# Designing a minibinder for a putative pterin-4-alpha-carbinolamine dehydratase

The target is a putative pterin-4-alpha-carbinolamine dehydratase from Pseudomonadota.

Target sequence: MIHKLTSEERATQIAALHGWQAATGRDAIQRQFKFADFNEAFGFMTRVAIKAQEMDHHPEWFNVYDKVEITLSTHEANGVTERDIRLAAFIDSITA

Starting binder: DELEEEIEKIEEEFEEEIEDAIKLFFKAMDELLDAIKKKKGKDAKPSEDDLEFMSMFKENFLKNLGYIYKNHEKKKAKAKAKN

Every structure and mutation effect described here is a computer prediction, not a measurement.

## Round 1: A21L, A28V and L32H

On the binder's first helix, Ala21 touches target Phe38, Ala28 meets Phe42 and Thr46, and Leu32 meets Ala49 and Ile50. What happens with larger side chains at the alanines and histidine at 32?

The calculation strongly disfavors the trio, and no reliable pose emerges. Crowding or a polar ring on a hydrophobic surface could be responsible. The starting design remains the parent.

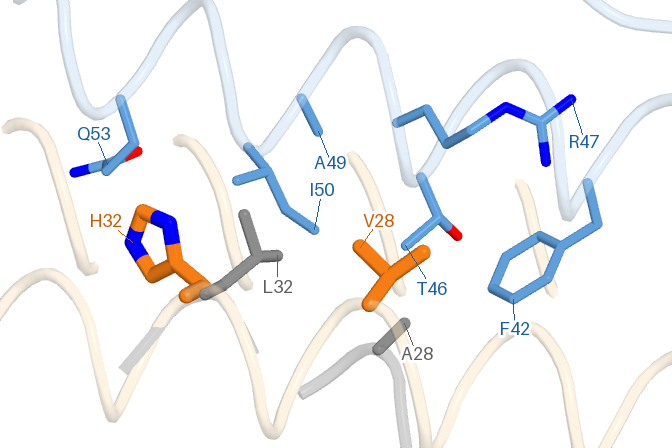
L32H and A28V are overlaid on the parent's pose near target Phe42, Thr46, Ala49 and Ile50, with old side chains gray, new ones orange and target residues blue. Throughout, dashed lines are the polar contacts of just the one model drawn; the description keeps to bonds found in a majority of the models.

## Round 2: D20E, L24M and A35L

Binder Asp20 grazes target Asn39, Leu24 lies against Asn39 and Phe42, and Ala35 touches Gln53. Does lengthening all three help?

The set is disfavored and dropped. Glu20 reaches target Asn39, Met24 keeps leucine's partners, and Leu35 adds Ile50 and Glu54. Binder Ile36, however, loses Gln53, so the added bulk may disturb neighboring packing.

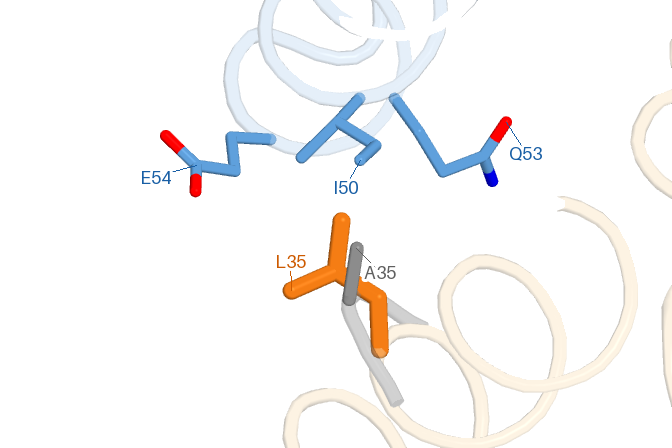
A35L is shown beside target Ile50, Gln53 and Glu54.

## Round 3: Y67D

Tyr67, on the binder's second helix, rests against target Val64 and Tyr65. Can aspartate stand in?

This mutation is strongly disfavored, leaving no dependable pose, and the parent stays. A short, charged side chain probably cannot cover these residues as an aromatic ring does.

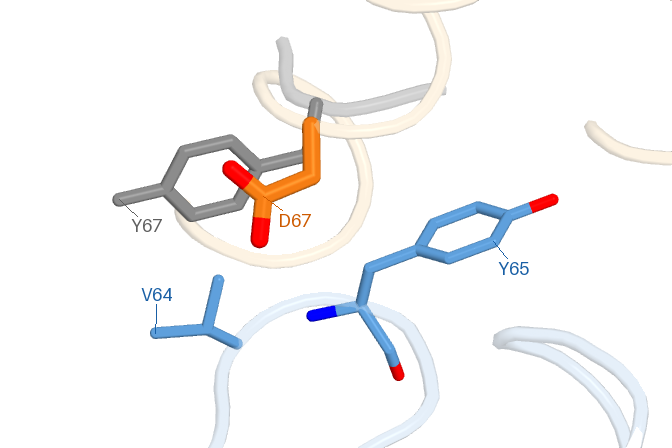
Y67D is overlaid on the parent's pose beside target Val64 and Tyr65.

## Round 4: E16R, K39R and K82R

Binder Lys39 hydrogen-bonds to the backbone of target Glu54, while Glu16 and Lys82 have no lasting target contact. How does arginine fare at all three?

The calculation favors this design, which becomes the parent. Arg39 forms a salt bridge with target Asp56, and binder Phe53 gains contact with Gln53 and Pro59, although Asp50 loses its hydrogen bond to Gln53. The bridge is the likeliest cause, since the other arginines stay off the target, but it is not tested alone.

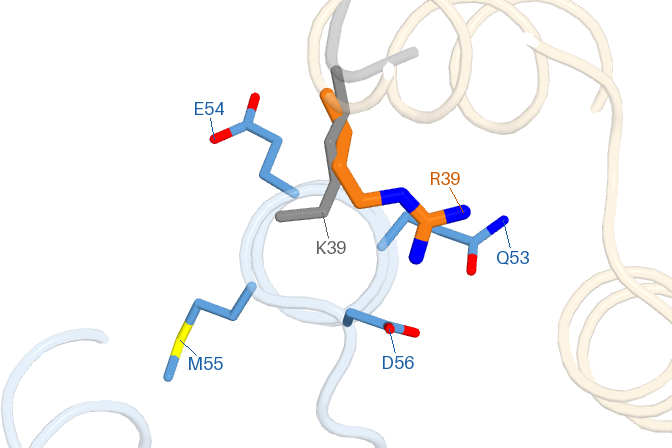
K39R is shown with target Gln53, Glu54, Met55 and Asp56.

## Round 5: N71H

Binder Asn71, on the second helix, only brushes target Tyr65. What does histidine do here?

It is favored and carried forward. His71 packs against Tyr65, and this ring contact apparently outweighs the loss of binder Lys63's hydrogen bond to the backbone of target Asn63.

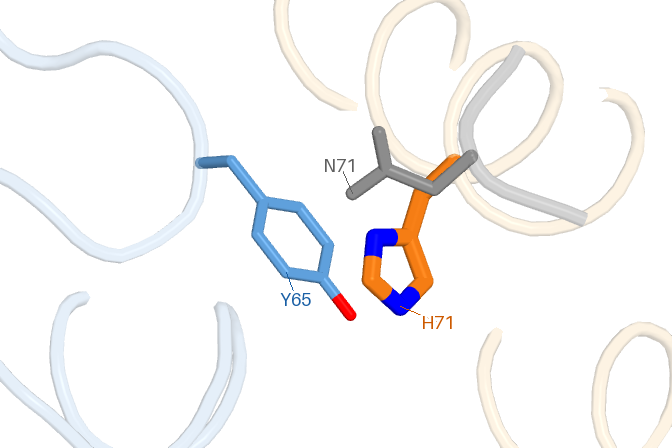
N71H is shown next to target Tyr65.

## Round 6: F53W, F57Y and Y67A

Binder Phe53 touches target Ala49, Gln53, His58, Pro59 and Trp61. Phe57 sits among Phe42, Met45, Thr46, Ala49 and Trp61, and Tyr67 covers Val64 and Tyr65. Can two rings grow while the third is removed?

The result is strongly disfavored and discarded, with no trustworthy pose. The enlarged rings may not fit, though losing Tyr67 could be enough, as round 3 suggests.

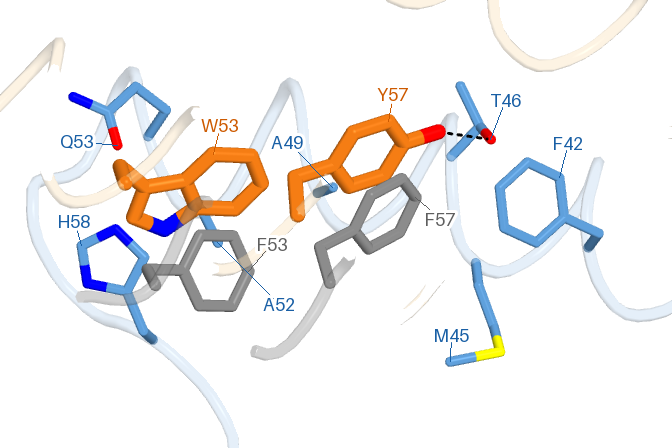
F53W and F57Y are shown near target Phe42, Met45, Thr46, Ala49, Gln53 and His58.

## Round 7: A35S, N60R and I68A

Binder Ala35 touches target Gln53, Asn60 hydrogen-bonds to Asn63, and Ile68 packs against Phe38 and Tyr65. How do serine, arginine and alanine compare?

The calculation strongly disfavors them and cannot place the binder confidently, so the parent stands. Lost packing at 68 or a disrupted hydrogen bond at 60 are plausible causes that this round cannot separate.

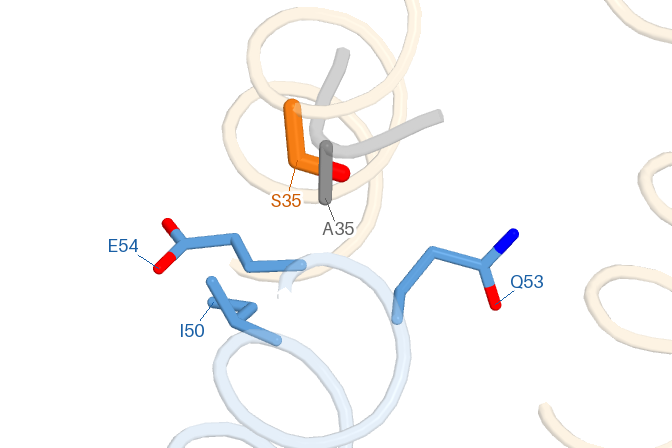
A35S is shown near target Ile50, Gln53 and Glu54.

## Round 8: L32F

Binder Leu32 now contacts target Ala49, Ile50 and Gln53. Does phenylalanine suit this spot?

The swap is strongly disfavored, and leucine stays. Phe32 keeps Ile50 and Gln53 but loses Ala49, suggesting that a flat ring cannot settle against the target helix as branched leucine does. Hydrophobicity alone seems insufficient.

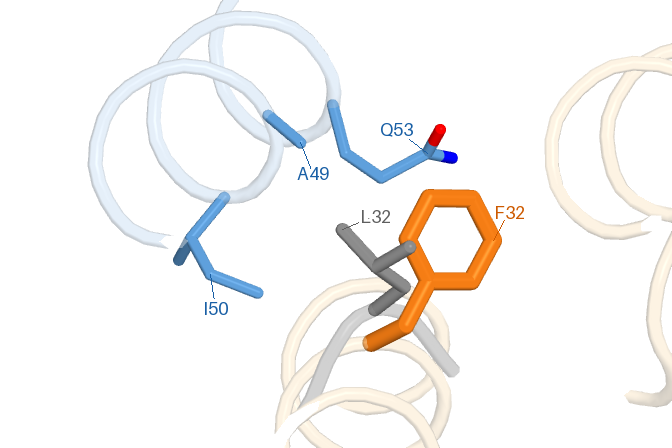
L32F is shown against target Ala49, Ile50 and Gln53.

## Round 9: D20N, L24M and D49K

Binder Asp20 skims target Asn39, Leu24 contacts Asn39 and Phe42, and Asp49 on the second helix has no steady partner. What follows from removing both acids and placing methionine at 24?

The combination is favored and becomes the parent. Lys49 forms a salt bridge with target Asp56, hydrogen-bonds to its backbone and packs against His58. Asn20 and Met24 keep the old contacts. Elsewhere, binder Glu17 gains a hydrogen bond to the backbone of target Phe38, and Tyr67 loses Tyr65.

Reversing the charge near Asp56 is the most plausible explanation, though unproven. Met24 also appeared in the disfavored round 2, so its own effect is unclear.

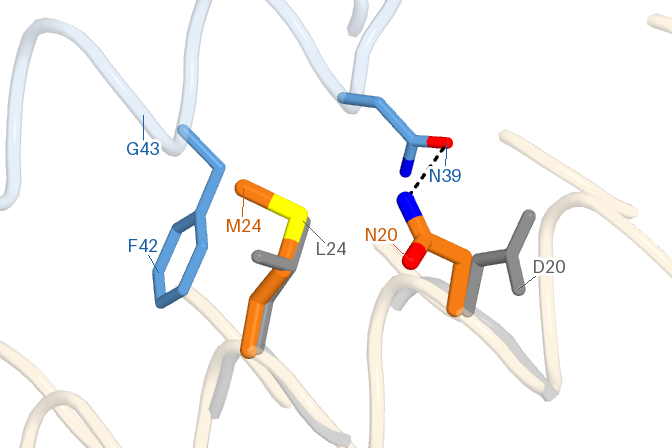
L24M and D20N are shown with target Asn39, Phe42 and Gly43.

## Round 10: A35G, I36M and F57Y

Binder Ala35 and Ile36 both touch target Gln53, while Phe57 occupies the site around Phe42, Met45 and Trp61. Are glycine, methionine and tyrosine accepted?

They are strongly disfavored, with no reliable pose, and none is kept. Glycine may loosen the helix, and tyrosine may force a hydroxyl into a largely nonpolar site.

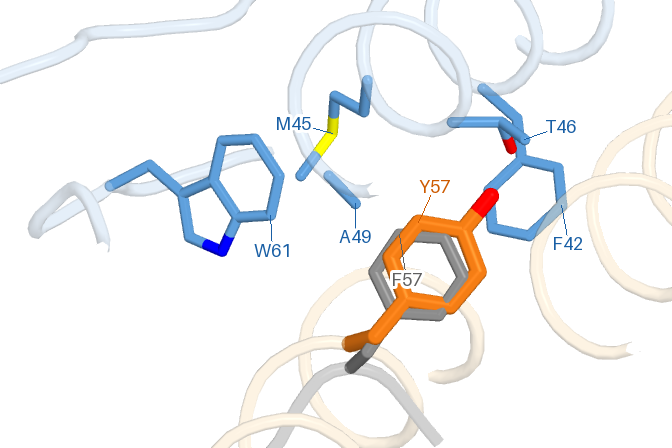
F57Y is overlaid on the parent's pose among target Phe42, Met45, Thr46, Ala49 and Trp61.

## Round 11: N20D, I36L and H71N

Binder Asn20 grazes target Asn39, Ile36 meets Gln53, and His71 lies against Tyr65. What if 20 and 71 revert while 36 becomes leucine?

The calculation strongly disfavors this, and the parent is retained. Leu36 and Asn71 hardly reach their partners. Binder Glu17 loses its Tyr65 packing and its bond to the Phe38 backbone, and Ala35 loses Gln53. Given round 5, removing histidine probably contributes.

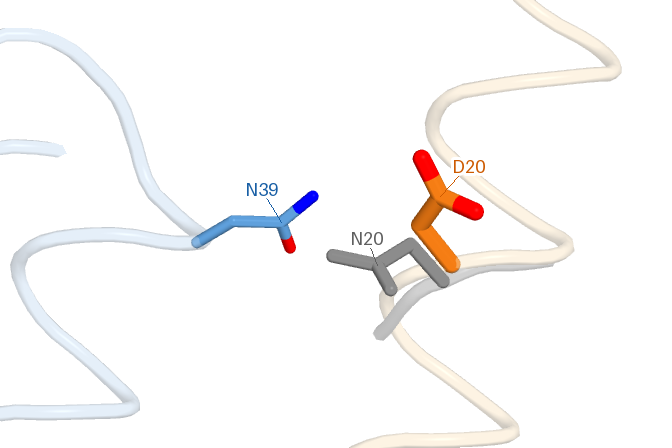
N20D is shown beside target Asn39.

## Round 12: R39Q, K49H and F57I

Binder Arg39 and Lys49 both form salt bridges with target Asp56, and Phe57 nestles by Phe42 and Trp61. Can glutamine, histidine and isoleucine take over?

This set is strongly disfavored and dropped, and its pose is uncertain. Glutamine is neutral and histidine mostly so, which would leave Asp56 unpaired, while isoleucine may fill the ring's site poorly.

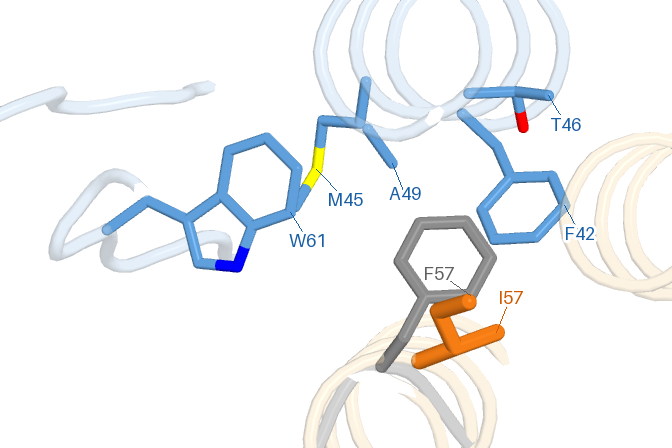
F57I is overlaid on the parent's pose among target Phe42, Met45, Thr46, Ala49 and Trp61.

## Round 13: M24F, R39K and N60Q

Binder Met24 contacts target Asn39 and Phe42, Arg39 pairs with Asp56, and Asn60 bonds to Asn63. Do chemically related replacements serve?

The calculation strongly disfavors them, leaving the parent unchanged. Phe24 keeps the same partners and Gln60 adds a bond to the Asn63 backbone, but Lys39 makes no bridge to Asp56. Binder Lys38 also loses its salt bridge to target Glu54, and Leu32 and Ala35 lose Gln53. With round 4, this suggests that arginine's reach and shape matter beyond its charge.

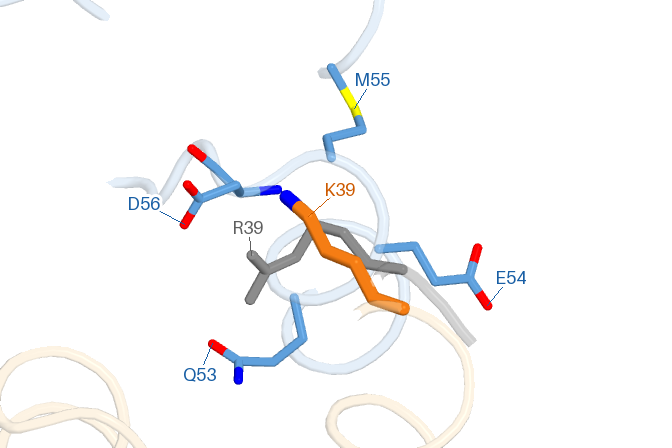
R39K is shown with target Gln53, Glu54, Met55 and Asp56.

## Round 14: F25Y

Binder Phe25, on the first helix, packs against target Phe42. Does an added hydroxyl matter?

The mutation is neither favored nor disfavored, so Phe25 stays. Tyr25 keeps the contact, and its hydroxyl finds no target partner, which may explain the tie.

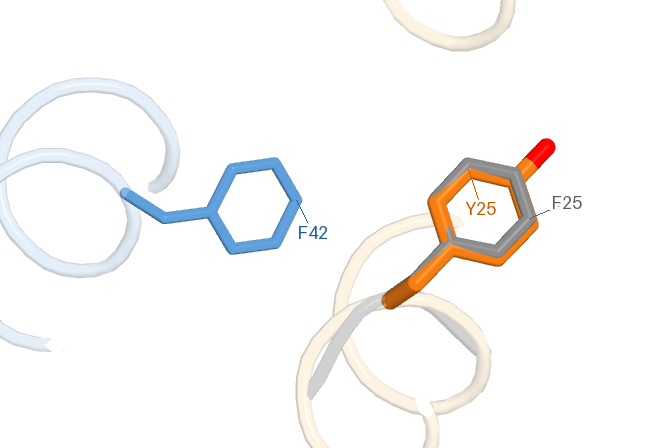
F25Y is shown beside target Phe42.

## Round 15: I36N, F57L and N64Y

Binder Ile36 touches target Gln53, and Phe57 lies by Phe42, Met45 and Trp61. Asn64 packs against Phe38 and hydrogen-bonds to Asn63 and the Tyr65 backbone. How do asparagine, leucine and tyrosine fare in their places?

The variant is strongly disfavored and set aside, with no convincing pose. Tyrosine probably cannot reproduce Asn64's close hydrogen bonds, and leucine may underfill the site at 57.

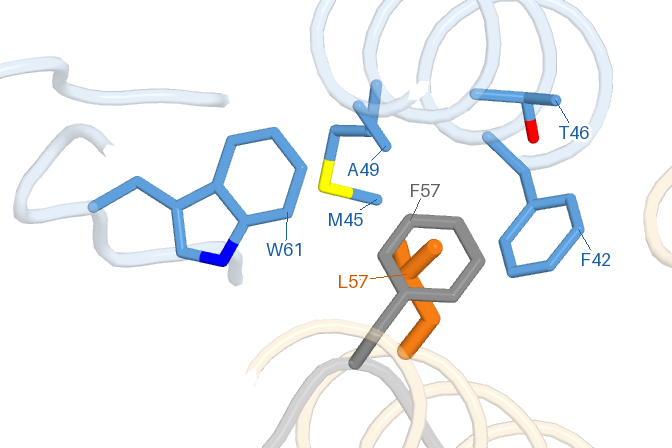
F57L is overlaid on the parent's pose among target Phe42, Met45, Thr46, Ala49 and Trp61.

## Round 16: I36A

Binder Ile36 rests against target Gln53. What happens when it shrinks to alanine?

The calculation is essentially indifferent, and the parent is kept. Ala36 scarcely reaches Gln53, while binder Leu32 gains a backbone hydrogen bond to that residue. Ile36's packing seems dispensable, so its loss probably does not explain the earlier setbacks.

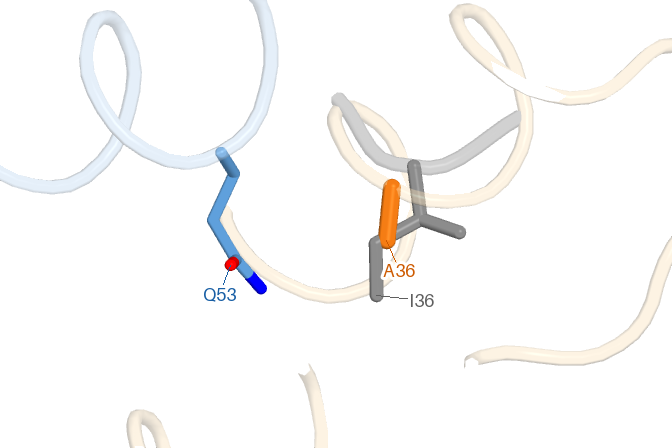
I36A is shown beside target Gln53.

## What this target wants from a binder

The best design comes from round 9 and carries E16R, D20N, L24M, K39R, D49K, N71H and K82R. The calculation strongly favors it over the start and models its interface confidently.

Final binder: DELEEEIEKIEEEFEREIENAIKMFFKAMDELLDAIKKRKGKDAKPSEKDLEFMSMFKENFLKNLGYIYKHHEKKKAKAKARN

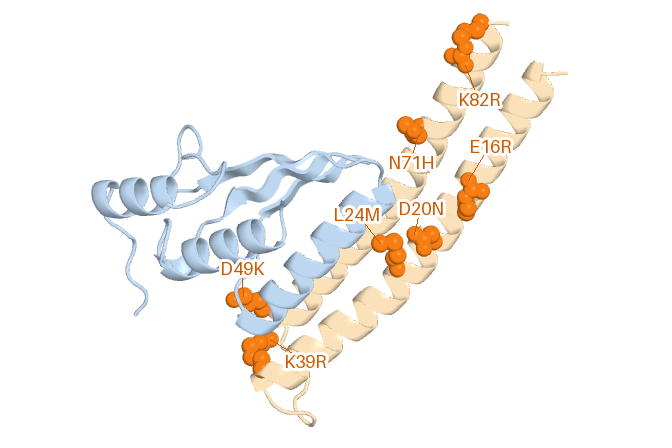
The final complex shows the target in pale blue, the binder in pale orange and the changed side chains as orange spheres.

The predictions favor a hydrophobic center. Binder Phe53, Phe57 and Phe61 cover the surface running from target Phe38 and Phe42 to Trp61, supported by small alanines at 21 and 28, leucine at 32, and either phenylalanine or tyrosine at 25. Every replacement of Phe57 is disfavored, though always alongside other mutations.

Near target Asp56 and Glu54, the predictions favor positive charge, supplied by binder Arg39, Lys49 and Lys38. Along target Asn63 to Tyr65, the preferred design has hydrogen-bonding asparagines at 60 and 64, isoleucine at 68, and rings at 67 and 71.

The clearest things to avoid are phenylalanine at 32 and aspartate at 67, each strongly disfavored alone. Combined mutations also caution against enlarging tightly packed residues or removing the positive charges beside target Asp56.